# A nanobody against a SnoaL-like protein from Aquimarina

A cysteine, set in a loop beside strands rich in isoleucine, marks the binding site considered here on a SnoaL-like protein from an unclassified Aquimarina. The sequence may be just one domain of the protein.

Target: MKKKPQEVFEDHLKAIEALNPIAVMDNYAADALFVTPEGTYKGKKEILKFYKKILPKLKNFDAKSIRQSMCSNIINLIWFVKNRNVETDIYIIINEKIQYQRCSGIIK

Starting nanobody: EVQLVESGGGVVQPGGSLRLSCAASGSIASDNLMAWYRQAPGKQRELVALILSSGTTLSADSVKGRFTISRVNAKDTVYLQMNSLRPEDTALYYCYMKDLDGIDLPHYWGQGTLVTVSS

Predicted structure:
Amino acid sequence: MKKKPQEVFEDHLKAIEALNPIAVMDNYAADALFVTPEGTYKGKKEILKFYKKILPKLKNFDAKSIRQSMCSNIINLIWFVKNRNVETDIYIIINEKIQYQRCSGIIK
Amino acid sequence: EVQLVESGGGVVQPGGSLRLSCAASGSIASDNLMAWYRQAPGKQRELVALILSSGTTLSADSVKGRFTISRVNAKDTVYLQMNSLRPEDTALYYCYMKDLDGIDLPHYWGQGTLVTVSS
């Protein structure tokens, strides 16, 4: 059964909410790119190191997503955080995996 | 406002090649992506290949090694070189553009160009 991009993204959010970096990686392609203002993480190993560092800091954050109804392959995620208004990510999901992600900032 | 105009579709035999073009005009953001989607009869529209203004490309596994997406930013034009065509590539091919510089930015669709692969 072929997972739609929306289903991949929903599983991704569940893994983040569970604060489980291994589960988060299940939805990334092996060669995925994650672009941040401070640099680019290339491949699952580098992205895993990022998530091991950041997920403990997300325990007190409240995230909300906005999805593009006309094209499900490109998903905008909007974060609402206690002390900040908005952080944004762009996900491009193809071949049942996250292939590209870009964020507007890094949660401090 | 952006307008997308596709060209290059047609009828071709299996193993043949076609090159699709899509010219964008209007108020085009410098940070954007362009893509080709396709829809075969009775199927959902699917992403074929995508290219960012940075030059980064992504493609569906079903077309890897056969289709190449490219763009000329100065002309706001995206191309899809389609080689080793198969009957399952028969579809209406749509050009797509999305503005990436912000939140809830507009996206645009072309009207589509038909590709038929048949003997």
């Amino acid at each position: 059964m072929k997972k739609k991009p929306q289903e991949v993204f929903e599983d991704h959010l569940k893994a983040i909410e569970a604060l489980n970096p291994i589960a988060v990686m299940d939805n990334y392609a092996a060669d995925a790119l994650f672009v941040t203002p401070e640099g680019t993480y290339k491949g699952k190993k580098e992205i895993l190191k990022f998530y091991k560092k950041i997920l403990p800091k997300l325990k007190n954050f409240d995230a909300k997503s906005i999805r593009q109804s006309m094209c499900s392959n490109i998903i905008n995620l909007i974060w609402f955080v206690k002390n900040r208004n908005v952080e944004t990510d762009i996900y491009i999901i193809i071949n049942e995996k996250i292939q590209y992600q870009r964020c507007s900032g890094i949660i401090k | 406002e952006v307008q997308l105009v596709e060209s290059g579709g047609g009828v071709v035999q299996p193993g043949g090649s076609l090159r699709l073009s899509c010219a964008a005009s209007g108020s085009i953001a410098s940070d954007n992506l362009m893509a080709w989607y396709r829809q075969a009869p009775g199927k959902q529209r699917e992403l074929v290949a995508l290219i960012l203004s940075s030059g980064t490309t992504l493609s569906a596994d079903s077309v890897k090694g056969r289709f190449t997406i490219s763009r000329v930013n100065a002309k706001d034009t995206v191309y899809l070189q389609m080689n080793s065509l198969r009957p399952e590539d028969t579809a209406l091919y749509y050009c797509y553009m999305k503005d990436l510089d912000g939140i809830d930015l507009p996206h645009y669709w072309g009207q589509g160009t038909l590709v038929t692969v048949s003997s």

All structures here are computed, and so is every verdict on whether a swap helps, hurts or leaves binding alone. Residues are numbered sequentially along each chain, not by an antibody scheme. Each mutant carries one swap in the nanobody and is compared with the template, the best design up to that point.

1. What does K98L, in CDR3, do to the starting design? The mutant scores far below it. The binder's Lys98 only grazes the target's Ile74 and Asn76, yet with leucine there, no reliable complex is predicted. Such light contacts do not explain so large a drop.

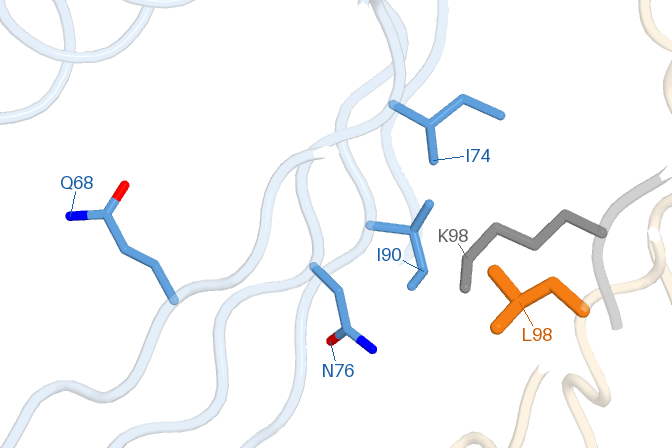
K98L near the target's Gln68, Ile74, Asn76 and Ile90, with the old side chain gray, the new one orange and target residues blue. The close-ups each come from a single predicted structure, whose polar contacts are dashed; the discussion ignores those that don't recur across predictions.

2. How does S54D, in CDR2, fare? Predicted affinity is much lower. Serine has no steady partner, and aspartate merely brushes the target's Tyr100. Some packing is gained elsewhere, but backbone hydrogen bonds to the target's Asn95 and Arg102 disappear. The new charge may shift the binder while finding no partner of its own.

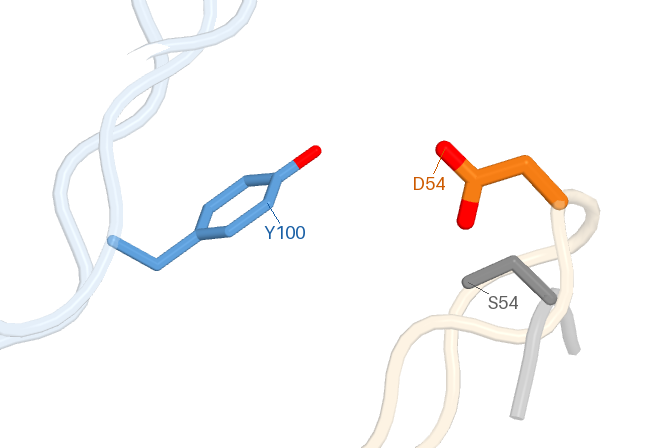
S54D beside the target's Tyr100.

3. What follows from L33G, in CDR1? This mutant falls far below the template. The binder's Leu33 rests against the target's Ile74, whereas the glycine version has no convincing pose. Removing the side chain probably leaves a gap over a hydrophobic strand.

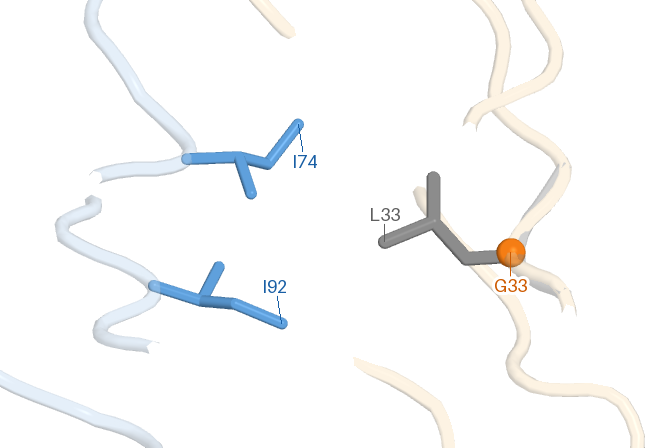
L33G, laid onto the template's pose, with the target's Ile74 and Ile92.

4. Where does S59F, in CDR2, leave the design? It scores above the template and replaces it. Both serine and phenylalanine hydrogen-bond through the backbone to the target's Asn95. Elsewhere, the binder's Tyr37 and Thr56 gain packing against the target's Ser72 and Tyr100, respectively, while a backbone bond to the target's Arg102 is lost. The ring makes no steady target contact itself, so its benefit may be indirect.

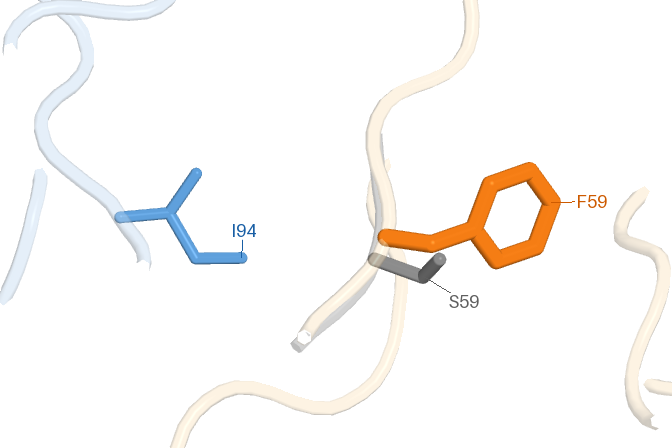
S59F near the target's Ile94.

5. What happens with F59M at the same position? Predicted affinity drops sharply. The backbone bond to the target's Asn95 survives, but the recently gained packing on its Ser72 and Tyr100 goes. The binder's Trp109 meets the target's Cys71 as its His107 leaves that residue. A flexible hydrophobic chain apparently cannot stand in for the ring.

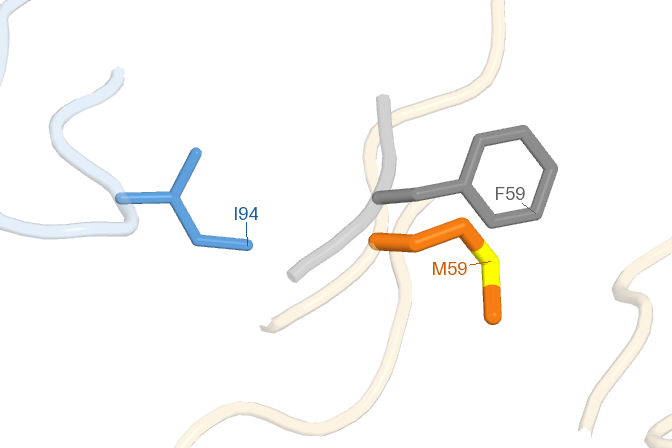
F59M near the target's Ile94.

6. How does L33S compare with the template? It scores far lower. The leucine's contact with the target's Ile74 is at stake again, and serine yields no dependable complex. Taken with glycine, this suggests that the position needs nonpolar bulk.

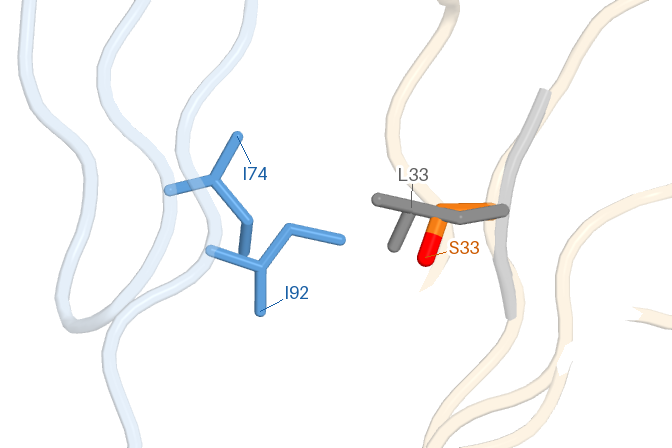
L33S, placed on the template's pose, with the target's Ile74 and Ile92.

7. What is the effect of L52D, in CDR2? Predicted affinity is far lower. The binder's Leu52 lies against the target's Tyr100, and with aspartate the binder cannot be placed with confidence. A carboxylate is costly to strip of water and is probably a poor match for that aromatic surface.

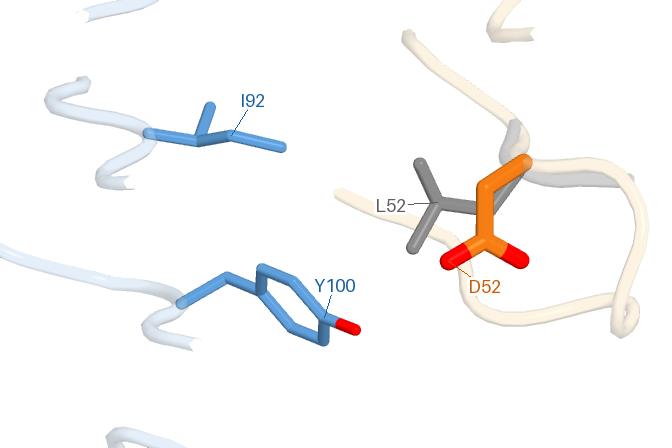
L52D, overlaid on the template's pose, with the target's Ile92 and Tyr100.

8. And L52F? The mutant scores below the template. Phenylalanine keeps the leucine's contact with the target's Tyr100 and also reaches its Ile92. Despite other gains, though, the binder's Leu33 leaves the target's Ile74, Thr56 leaves Tyr100, and Leu58 leaves Gln99. The larger side chain may win its extra contact by displacing its neighbors.

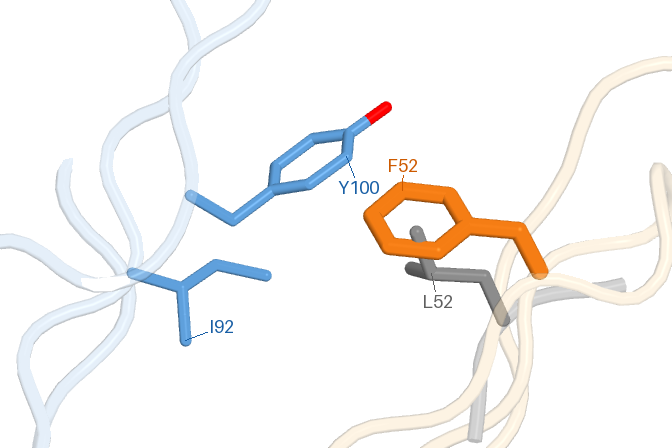
L52F with the target's Ile92 and Tyr100.

9. What comes of L100Q, in CDR3? Predicted affinity is about unchanged, and the template keeps its leucine. Glutamine packs against the target's Ile90 as leucine does, and adds a hydrogen bond to its Asn76. The binder's Lys98 also bonds to the target's Ser69, but contacts with the target's Asn73, Ile94 and Gln99 are lost. The gains and losses seem to cancel.

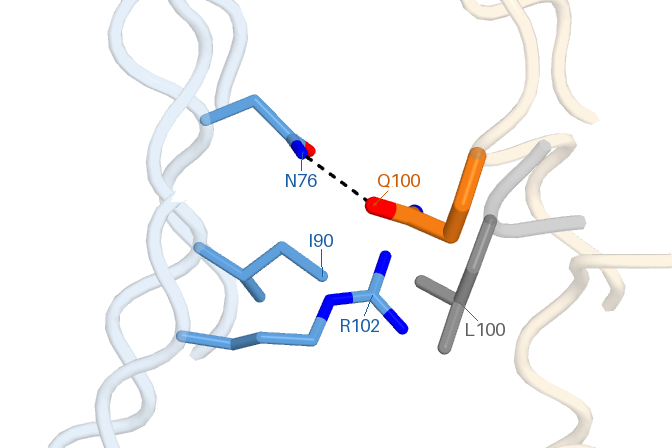
L100Q with the target's Asn76, Ile90 and Arg102.

10. How does K98W, in CDR3, turn out? It scores below the template. Lysine packs against the target's Ile74, while tryptophan spreads over Ser69 and Asn76 as well. The binder's Tyr37 moves its hydrogen bond from the target's Asn73 to the Cys71 backbone, and contacts with the target's Ile94 and Asn95 are lost. The bulky ring may pull the binder away from that part of the site.

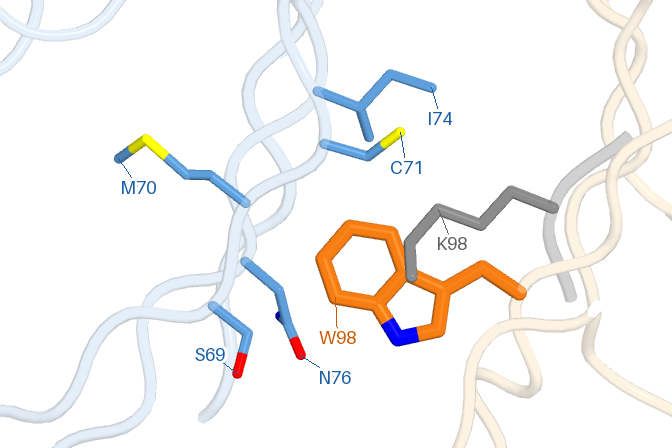
K98W with the target's Ser69, Met70, Cys71, Ile74 and Asn76.

11. What does I103L, in CDR3, do? The mutant scores level with the template and is not kept. Both isomers lie against the target's Ile78, so the position of the side chain's branch seems to matter little.

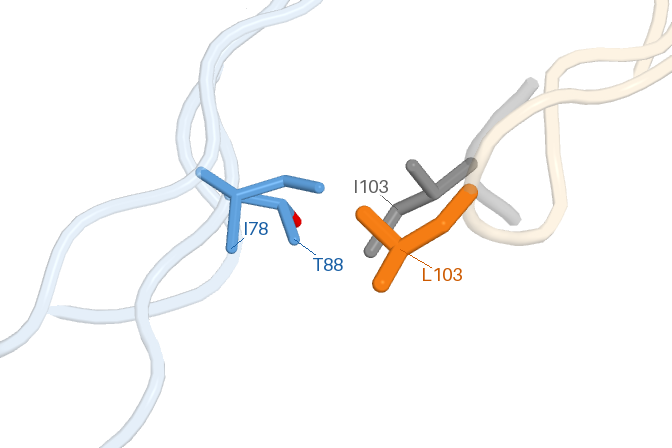
I103L with the target's Ile78 and Thr88.

12. What does K98L do now that the template carries Phe59? Predicted affinity is higher, and this mutant becomes the template. Leucine retains the lysine's contact with the target's Ile74 and adds Met70, a natural pairing of nonpolar side chains. The binder's Leu105 reaches the target's Asn76, its Tyr37 shifts from the target's Ser72 and Asn73 to Cys71, and its Thr56 leaves the target's Tyr100. The same swap scores far below the starting design in mutant 1, where the only difference is Ser59. Its value therefore appears to depend on position 59, though the contacts do not show how.

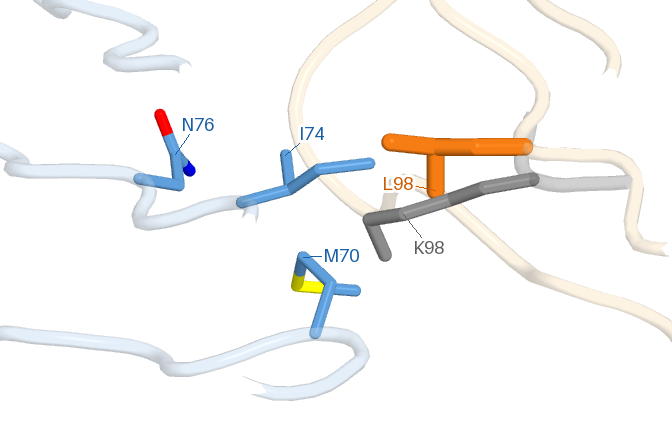
K98L with the target's Met70, Ile74 and Asn76.

13. How does L58T, in CDR2, compare? Predicted affinity is lower. Leucine touches the target's Ile92 and Gln99, while threonine keeps Gln99 but trades Ile92 for Ile94. The binder's Leu105 gains the target's Ile90, and its Tyr37 loses the hydrogen bond to the target's Cys71 backbone. A shorter, more polar side chain probably covers the isoleucines less well.

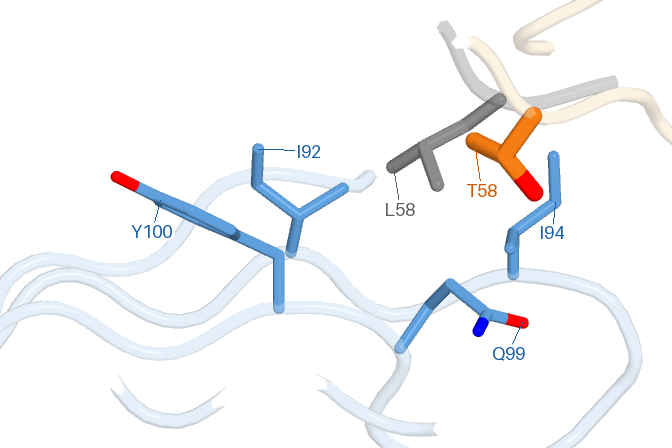
L58T with the target's Ile92, Ile94, Gln99 and Tyr100.

14. What results from I103V? The mutant and template score about the same, and isoleucine stays. In this template it only skims the target's Asn76 and Ile78, and valine has no steady contact at all. There seems to be little to lose by shortening it.

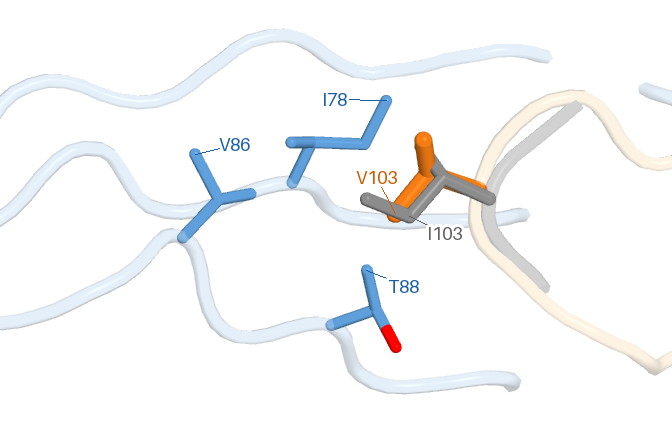
I103V with the target's Ile78, Val86 and Thr88.

15. Where does H107V, in CDR3, stand? It scores far below the template. The binder's His107 hydrogen-bonds to the backbone of the target's Met70, and the valine mutant has no trustworthy pose. Valine's side chain can neither make that bond nor reach as far, and either shortfall could account for the drop.

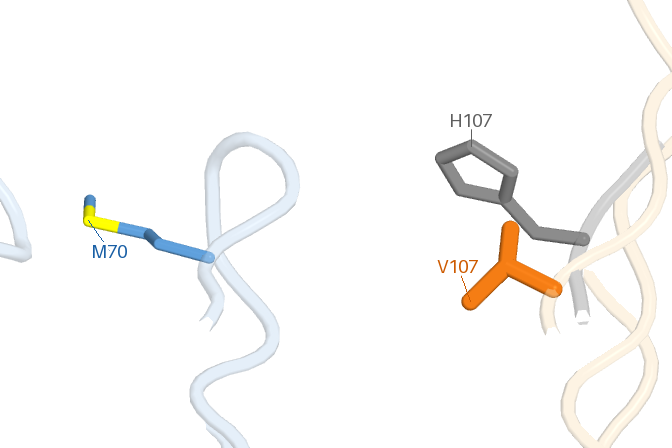
H107V beside the target's Met70.

16. What about F59A? Predicted affinity falls steeply. The binder's Phe59 bonds to the target's Asn95 through its backbone, which alanine could also offer, yet no reliable complex emerges. The ring may help shape the binder or support the leucine at position 98, but the contacts leave this open.

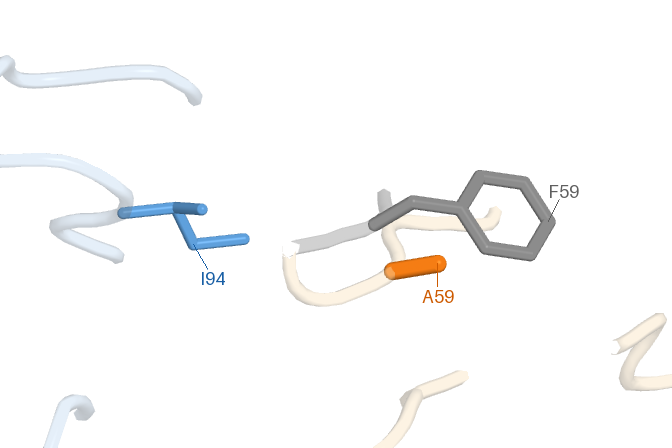
F59A near the target's Ile94.

17. How does D104I, in CDR3, fare? The mutant scores above the template and takes its place. Aspartate has no steady target contact, and isoleucine only lightly touches the target's Gln68 and Ile78. Its neighbors change more. The binder's Ile103 gains a backbone hydrogen bond to the target's Asn76 and packs against Val86, while the binder's Leu105 gains a backbone bond to the target's Gln68. Exchanging a charge for a nonpolar, beta-branched residue probably lets the loop settle along the target's strands.

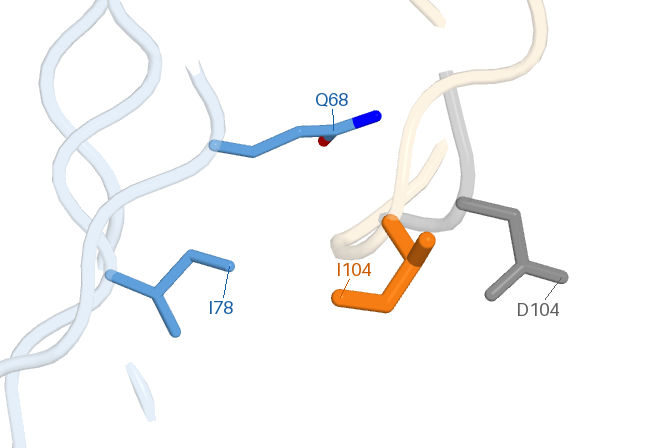
D104I with the target's Gln68 and Ile78.

18. What does L50F, in CDR2, do? Predicted affinity is much lower. The binder's Leu50 sits against the target's Ile92, and phenylalanine leaves no convincing pose. Both are hydrophobic, so the likelier problem is the ring's size or shape.

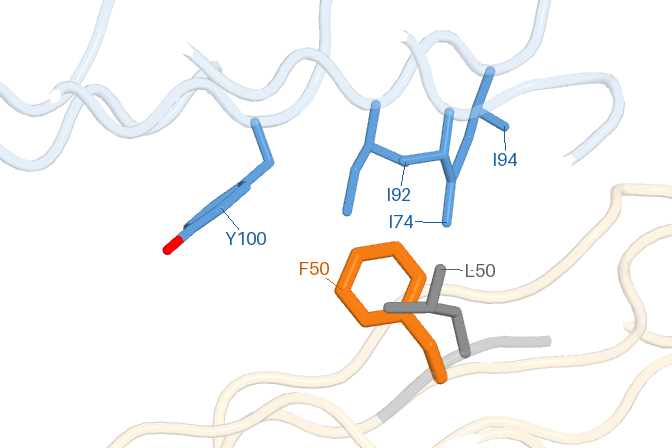
L50F with the target's Ile74, Ile92, Ile94 and Tyr100.

The best design is mutant 17, which combines S59F, K98L and D104I. It scores far above the starting nanobody, and its interface is predicted with confidence.

Final nanobody: EVQLVESGGGVVQPGGSLRLSCAASGSIASDNLMAWYRQAPGKQRELVALILSSGTTLFADSVKGRFTISRVNAKDTVYLQMNSLRPEDTALYYCYMLDLDGIILPHYWGQGTLVTVSS

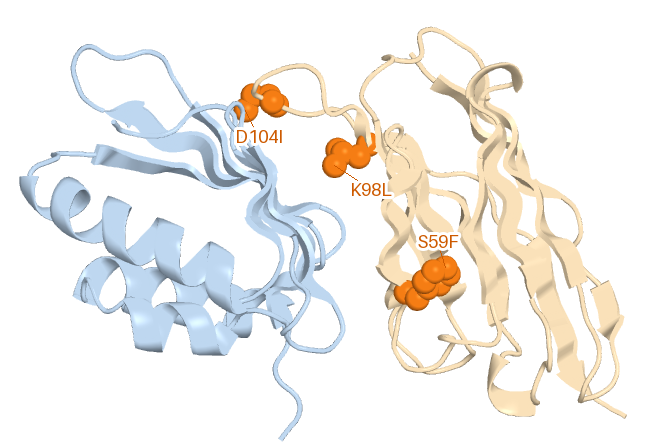
The whole final complex, with the target pale blue, the binder pale orange and the side chains that differ from the start shown as orange spheres.

What does this target want from a binder? The predictions favor medium-sized nonpolar side chains across its hydrophobic patch. The binder's Leu33 covers the target's Ile74, Leu50 and Leu58 cover Ile92, and Leu52 meets Tyr100. The binder's Leu98 fits against the target's Met70 and Ile74, but is favored only alongside Phe59, which outscores serine, methionine and alanine.

Around this core, the predictions favor keeping the binder's His107 by the target's Met70 and having isoleucine at binder position 104, where the flanking backbone bonds to the target's Gln68 and Asn76. The final model also has a salt bridge from the binder's Asp31 to the target's Arg102, hydrogen bonds from the binder's Phe59 and Asp61 to the target's Asn95, and the binder's Tyr37, Tyr96 and Trp109 gathered around the target's Cys71. Apart from position 59, no swap tests these. Binder position 100 tolerates glutamine, and 103 accepts leucine or valine.

The predictions disfavor small residues at binder position 33, threonine at 58, aspartate at 52 or 54, and bulky rings at 50, 52 or 98, even where a ring touches more of the target.